The starting design was a 94-residue minibinder that laid its first two helices against a helix of its target, the UPF0102 protein COB24_04100 from Alphaproteobacteria. All the structures and outcomes here came from computation, not experiment.

The target sequence: MNFTGKRKSEFIGRMAERFAIVYMLFKGYRCIALRYKCFAGEIDLIFKRGQSVVFCEVKYRTRKDTLLYSVTPTQKKRIRRAAEFWLAQQHQSQHVRQGRPVRQGRPVRHNIRFDFIGLTLWQKPIHIKNAF

The starting binder: DIEEAIERAFDLLLGEAQDFIKNENDDDDDDDDDDDDDYSELMEEVLFFFFQLLYFVAEETGNGEIARALYEELAKFFDPEMLESAYKKFLAAQ

This is the structural model for those sequences.
Amino acid sequence: MNFTGKRKSEFIGRMAERFAIVYMLFKGYRCIALRYKCFAGEIDLIFKRGQSVVFCEVKYRTRKDTLLYSVTPTQKKRIRRAAEFWLAQQHQSQHVRQGRPVRQGRPVRHNIRFDFIGLTLWQKPIHIKNAF
Amino acid sequence: DIEEAIERAFDLLLGEAQDFIKNENDDDDDDDDDDDDDYSELMEEVLFFFFQLLYFVAEETGNGEIARALYEELAKFFDPEMLESAYKKFLAAQ
Repeated sequence: MNFTGKRKSEFIGRMAERFAIVYMLFKGYRCIALRYKCFAGEIDLIFKRGQSVVFCEVKYRTRKDTLLYSVTPTQKKRIRRAAEFWLAQQHQSQHVRQGRPVRQGRPVRHNIRFDFIGLTLWQKPIHIKNAF
Repeated sequence: DIEEAIERAFDLLLGEAQDFIKNENDDDDDDDDDDDDDYSELMEEVLFFFFQLLYFVAEETGNGEIARALYEELAKFFDPEMLESAYKKFLAAQ
């Protein structure tokens, strides 16, 4: 595996993620984070539409049979943990960043989803809602 | 404004592709004897993402004129024979 191959792979991954942002935009979702990283894990994309927050993994493969099982149980667990941390950070930031507490008397609730967007060369995108 | 959002998305994808191509040519550590086949395969993968965008735009807007205009913009930056060949492959796979 050479240096150029790694650079091409990373570039293709960025193209796939940018396409997914556009794909979800047309479905009404706004991208609010790209390649979110924390000590607990990493999430490719985070989208929001109203009260819905979607944590999305994006995969690109040249063959479909390697795509459908490309997110391992270990990766799913790390994504869930990173999502929990992100959600906790949003609640904390809401109280601290604004300089005053939230006064509505109800906590803000999100409808949480974990989606998968899979891209296979020459084929239509696969979007699986609640994939994990 | 949906048309403005589409144009921005297209420009972002195109800019990413142009930056990669420029950096690949200007990168001093790229002394591989990569043949035209490797470049062709990479460009086909890049064009696949653009064609997915065009197809998606045509379906979502019901307006083939926007997709056609974006295709014509692609033709300014990619080899015409490569563009046509990749597009035929894309359509055949749909």

Binder helix 1 formed salt bridges with target R7, R14 and R18. Helix 2 covered a hydrophobic stretch from target F11 to F26 and reached the neighboring strands, while the binder's C-terminal end gathered around target W122, in a loop.

The first candidate carried F49M, in helix 2, where the phenylalanine had nestled among target I12, M15, A16, Y60 and L119. What the edit produced was weaker predicted binding. No reliable pose emerged, but a flexible methionine probably filled that pocket less well than a broad ring.

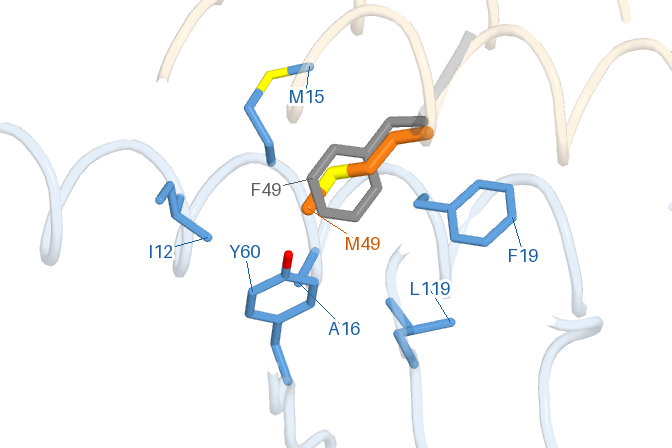
F49M, with the old side chain in gray, the new one in orange, and target I12, M15, A16, F19, Y60 and L119 in blue. Dashes in these pictures mark polar contacts in a single prediction; the text counts only contacts that most of the models share.

E60D shortened a helix 2 glutamate that had rested against target F26. The model suggested that this edit, versus the starting design, loosened binding. The variant could not be placed with confidence. Since the charge was unchanged, the loss of reach may have mattered.

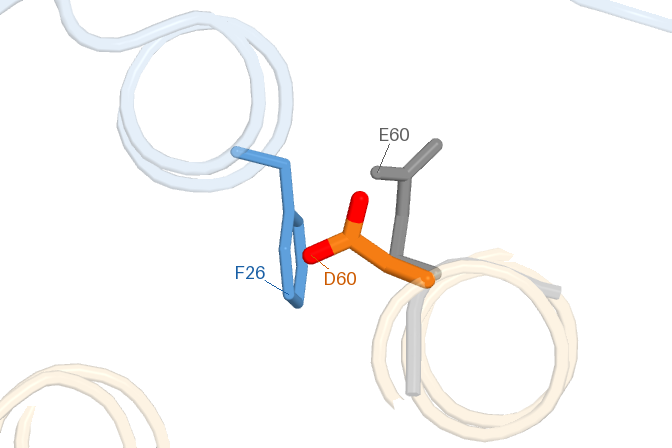
E60D beside target F26.

D32S removed a charge from the binder's acidic loop, at a position with no lasting target contact. So, this candidate versus the starting design: they were predicted to bind about the same. The serine grazed target N2, and binder F50 and T61 picked up target M15 and F26, respectively. The position seemed peripheral, and the edit was not kept.

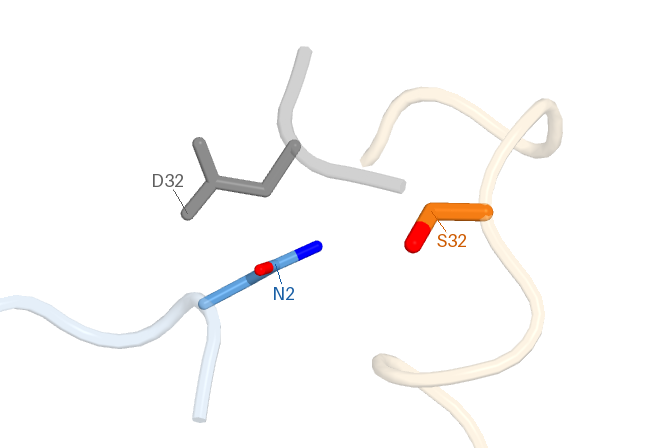
D32S near target N2, with the old binder laid onto the new pose.

E16H replaced a helix 1 glutamate that had formed salt bridges with target R14 and R18 and leaned on M15. The model suggested that the edit hindered recognition of the target. It offered no trustworthy pose, though a mostly neutral histidine was presumably a poorer partner for two arginines.

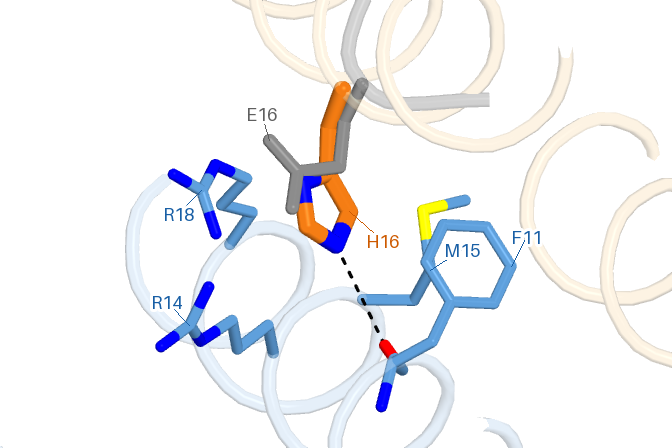
E16H with target F11, R14, M15 and R18.

F48L changed a helix 2 ring that had lain against target Y60, T120, L121 and W122. What this produced was far weaker predicted binding, with no dependable pose. Leucine preserved the hydrophobic character, so the site likely needed the size or flat face of the ring as well.

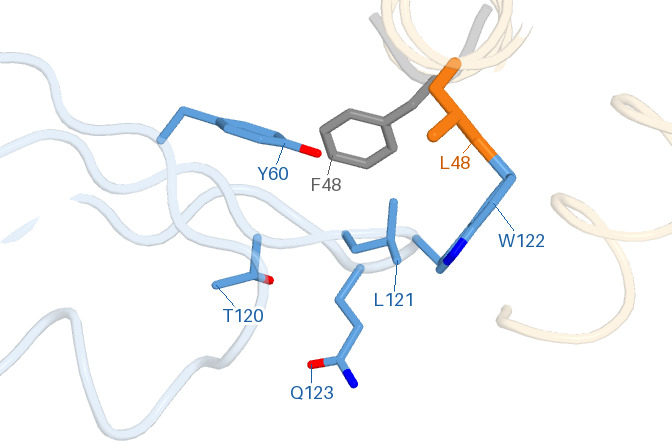
F48L among target Y60, T120, L121, W122 and Q123.

Q52V, one turn along, replaced a glutamine that had touched target F19 and P125 and hydrogen-bonded to the backbone of Q123. The modeled complex suggested that the edit tightened binding relative to the starting design. Valine gave up the hydrogen bond but held F19 and P125, while binder L53, Y55 and T61 gained contacts with target F19, K124 and F26, respectively. A compact nonpolar group plausibly suited the space between a phenyl ring and a proline better than an amide did. This candidate became the current lead.

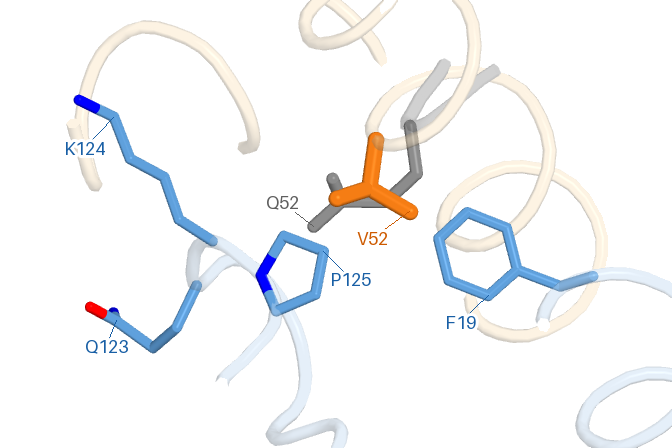
Q52V with target F19, Q123, K124 and P125.

On that background, A17G removed a helix 1 methyl group that had touched target M15. So, the variant versus the current lead: the variant was predicted to bind far more weakly. Its placement was uncertain. Glycine may have both left a gap and made the helix less stable.

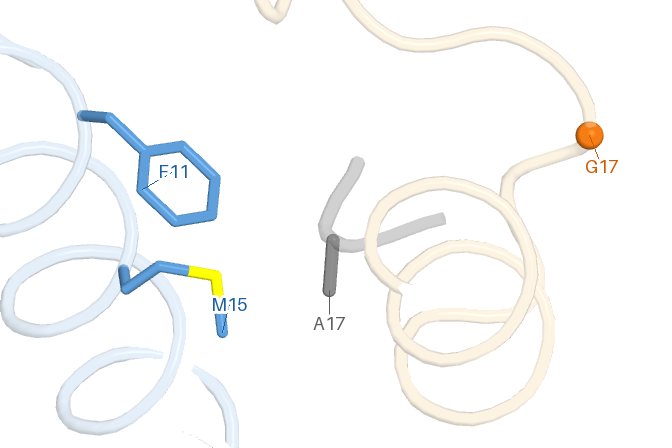
A17G near target F11 and M15, with the variant laid onto the earlier design's pose.

L13Y put an aromatic ring into helix 1, where leucine had met target M15 and R18. The model suggested that this hindered recognition. Tyrosine retained both partners and added target F19, and binder Q94 reached target K124, so the contacts did not explain the setback. Perhaps the rigid ring fitted awkwardly.

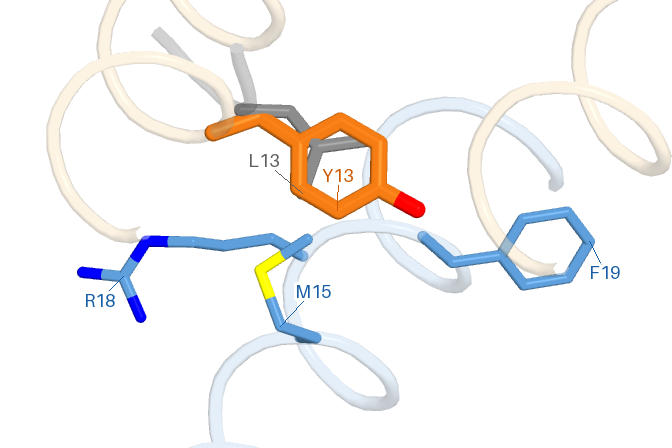
L13Y against target M15, R18 and F19.

F56Y added a hydroxyl to a helix 2 ring that had sat against target Y23, F26 and K27. The predicted result was weaker binding than the current lead's. Tyrosine kept target Y23 but traded F26 and K27 for P125, and binder L53 and T61 lost their holds on target F19 and F26. Accommodating the polar hydroxyl may have drawn the ring out of its hydrophobic seat.

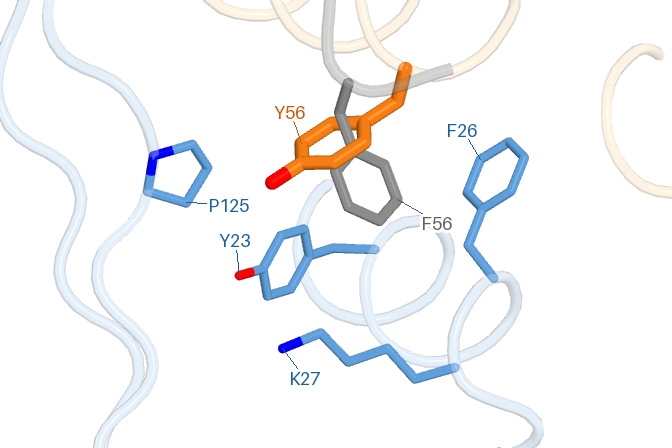
F56Y with target Y23, F26, K27 and P125.

F49V returned to the binder ring enclosed by target I12, M15, A16, Y60 and L119. Modeling suggested that this edit, versus the current lead, greatly loosened binding. No convincing pose was found. Valine, shorter than methionine and less suited to a helix, probably left still more of the pocket empty.

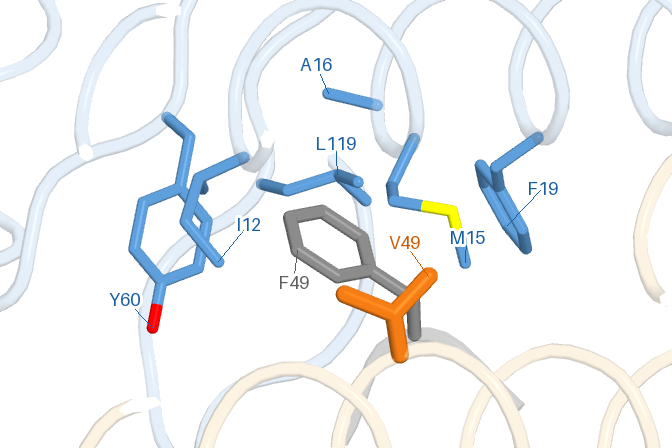
F49V among target I12, M15, A16, F19, Y60 and L119.

F56I exchanged the ring beside target Y23, F26 and K27 for a branched aliphatic chain. So, this candidate versus the current lead: weaker binding was predicted. Isoleucine touched target F19, Y23 and F26, and binder E60 regained F26, but binder L13, F49 and L53 lost target R18, L119 and F19, respectively. Together with the tyrosine result, this suggested a preference for a wholly nonpolar ring.

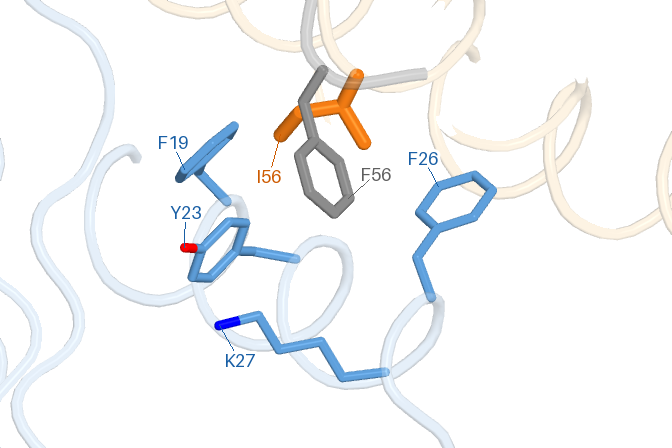
F56I with target F19, Y23, F26 and K27.

Q94E altered the binder's C-terminal residue, which had hydrogen-bonded to the backbone of target W122. The model suggested that the edit severely hindered recognition, and it left the pose unresolved. One possible cause was that glutamate, though similar in shape, could not donate a hydrogen bond from its side chain. It also added charge to an already acidic binder.

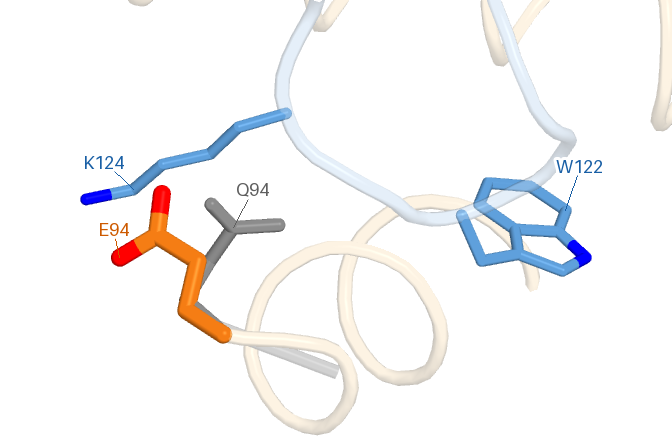
Q94E near target W122 and K124.

E44R reversed the charge of a helix 2 residue that had lain along target W122. What the reversal produced was much weaker predicted binding. There was no credible pose to inspect, but arginine might have crowded the tryptophan or been repelled by the generally basic target.

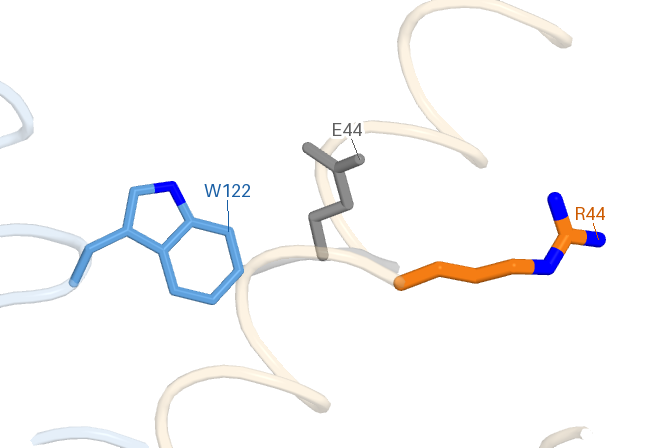
E44R beside target W122, with the variant laid onto the earlier design's pose.

L13M gave helix 1 an unbranched chain where leucine had contacted target M15 and R18. The modeled complex suggested that this edit, versus the current lead, greatly tightened binding. Methionine had the same partners, but its surroundings adjusted: binder A17 and F56 gained target F11 and F19, respectively. Meanwhile binder E16 stopped packing against target R18, binder V57 left target F26, and binder D27 lost its salt bridge to target R7.

Those exchanges did not obviously account for so large a gain. Methionine may have bent to follow a surface that branched leucine and rigid tyrosine matched less well. The current lead now carried Q52V and L13M.

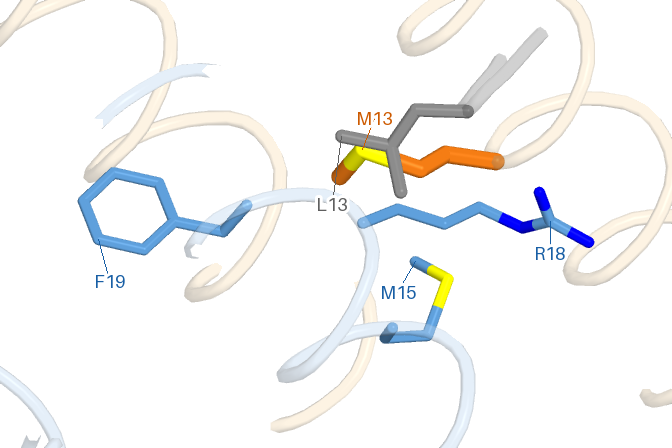
L13M against target M15, R18 and F19.

F48K put a charge in place of the binder ring that had met target Y60, T120, L121 and W122. So, the variant versus the current lead: the variant was expected to bind far more weakly. Lysine held only L121 and W122, and the pose shifted, bringing binder A5 and R8 onto target L25 while binder I6, E16 and F20 each lost a contact. A slender, charged chain was apparently a poor substitute on this largely nonpolar patch.

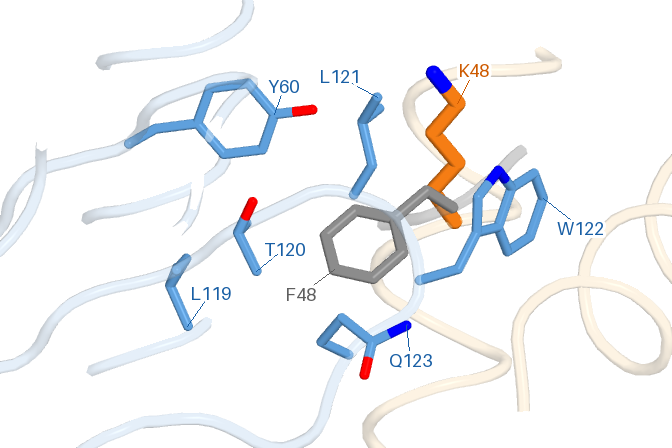
F48K with target Y60, L119, T120, L121, W122 and Q123.

F48G removed that same side chain altogether from its seat between target Y60 and W122. The model suggested that this strongly hindered recognition. Glycine only brushed target L121 and W122. Binder V52 reached W122, among other new contacts, but binder E45 and F56 lost their packing against target Y60 and F19. As with leucine and lysine, the missing aromatic surface was the likely cause.

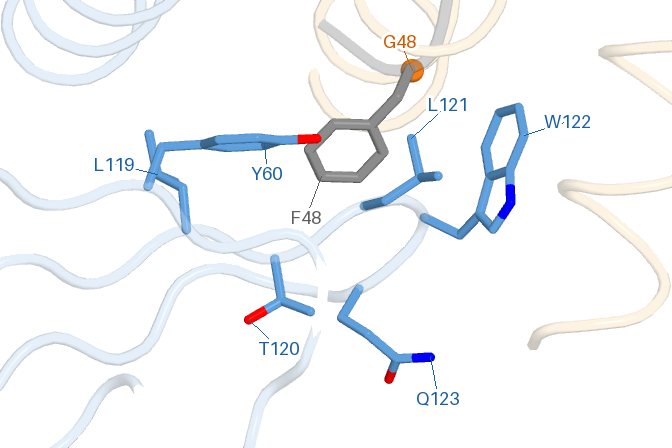
F48G with target Y60, L119, T120, L121, W122 and Q123.

I21L moved the branch point of a helix 1 side chain that had made no consistent contact with the target. What it produced was tighter predicted binding. Leucine made no regular contact either, so the interface offered no explanation. Its greater preference for helices might have steadied the segment bearing binder F20 and E24, which faced target R7. The edit joined Q52V and L13M in the current lead.

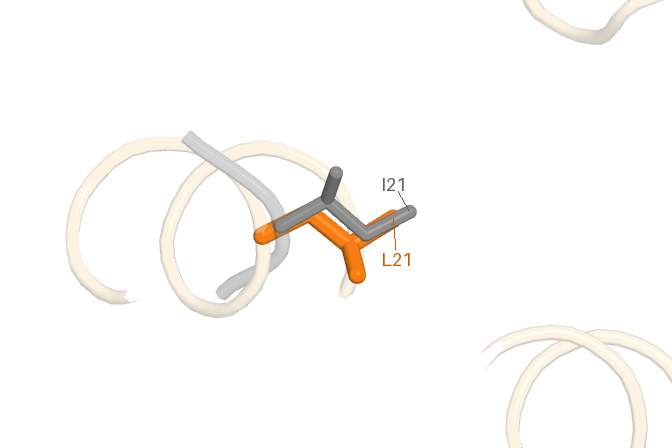
I21L, with no target residue near enough to be drawn.

T61Y enlarged a helix 2 residue that had leaned on target F26. The modeled complex suggested that binding, versus the current lead, was essentially unchanged. Tyrosine still met F26, and binder Y55 reached target K124. This edge of the interface seemed to have room for a ring without rewarding it, and threonine stayed.

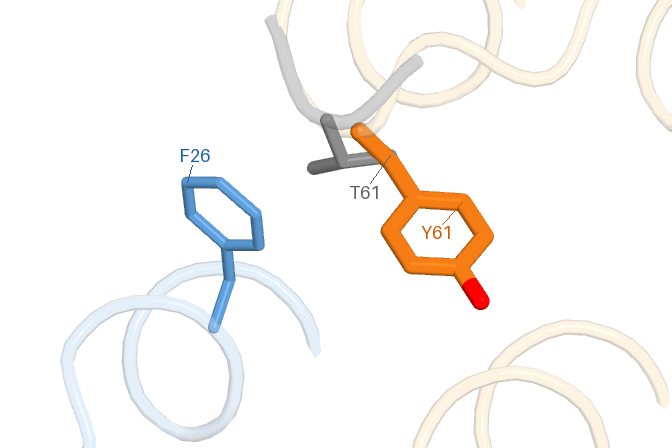
T61Y beside target F26.

A17G came up again, now in a lead whose alanine rested on target F11. So, this candidate versus the current lead: far weaker binding was predicted. Glycine scarcely reached F11. Although a few contacts appeared elsewhere, target R7 lost both its backbone hydrogen bond with binder F20 and its salt bridge with binder E24, and binder F56 left target F19. A missing methyl group and a more flexible helix could have explained the result on both backgrounds.

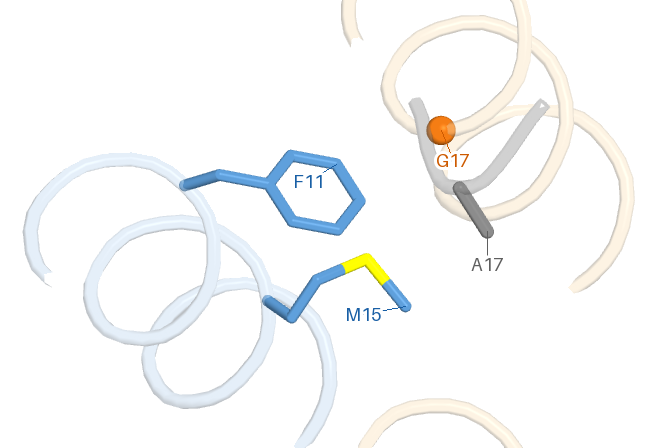
A17G near target F11 and M15.

The best design overall combined L13M, I21L and Q52V. It had a confidently modeled interface and was predicted to bind far better than the start.

Its sequence: DIEEAIERAFDLMLGEAQDFLKNENDDDDDDDDDDDDDYSELMEEVLFFFFVLLYFVAEETGNGEIARALYEELAKFFDPEMLESAYKKFLAAQ

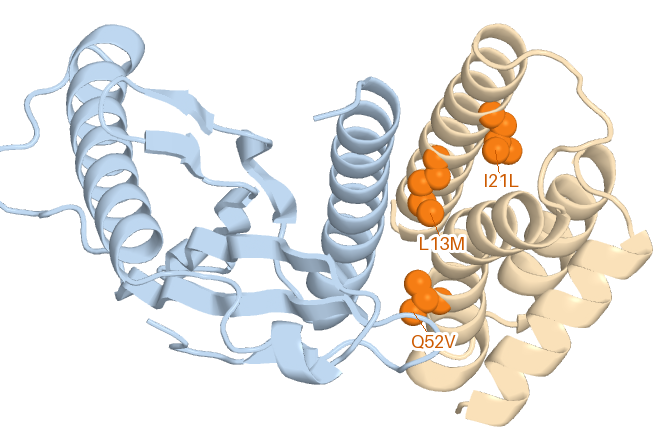
The whole final complex, with the target in pale blue, the binder in pale orange, and side chains that differ from the start as orange spheres.

So what did this target want from a binder? The predictions favored three phenylalanines on binder helix 2: F48 against target Y60 and the W122 loop, F49 in the pocket between the target's helix and strands, and F56 beside target Y23 and F26. Between them they favored a small hydrophobic valine at binder position 52, even at the cost of a hydrogen bond. On helix 1 they preferred flexible methionine at 13, alanine over glycine at 17, and leucine over isoleucine at 21, just outside the interface.

Around that core, the predictions favored keeping binder E16 near the target's arginines, binder E44 and Q94 beside target W122, and the longer glutamate at binder position 60. Binder positions 32 and 61 each tolerated the one edit tried. The things to avoid, by these predictions, were shrinking the core rings or making them polar, placing tyrosine at 13 or glycine at 17, and changing the charge at 16, 44 or 94.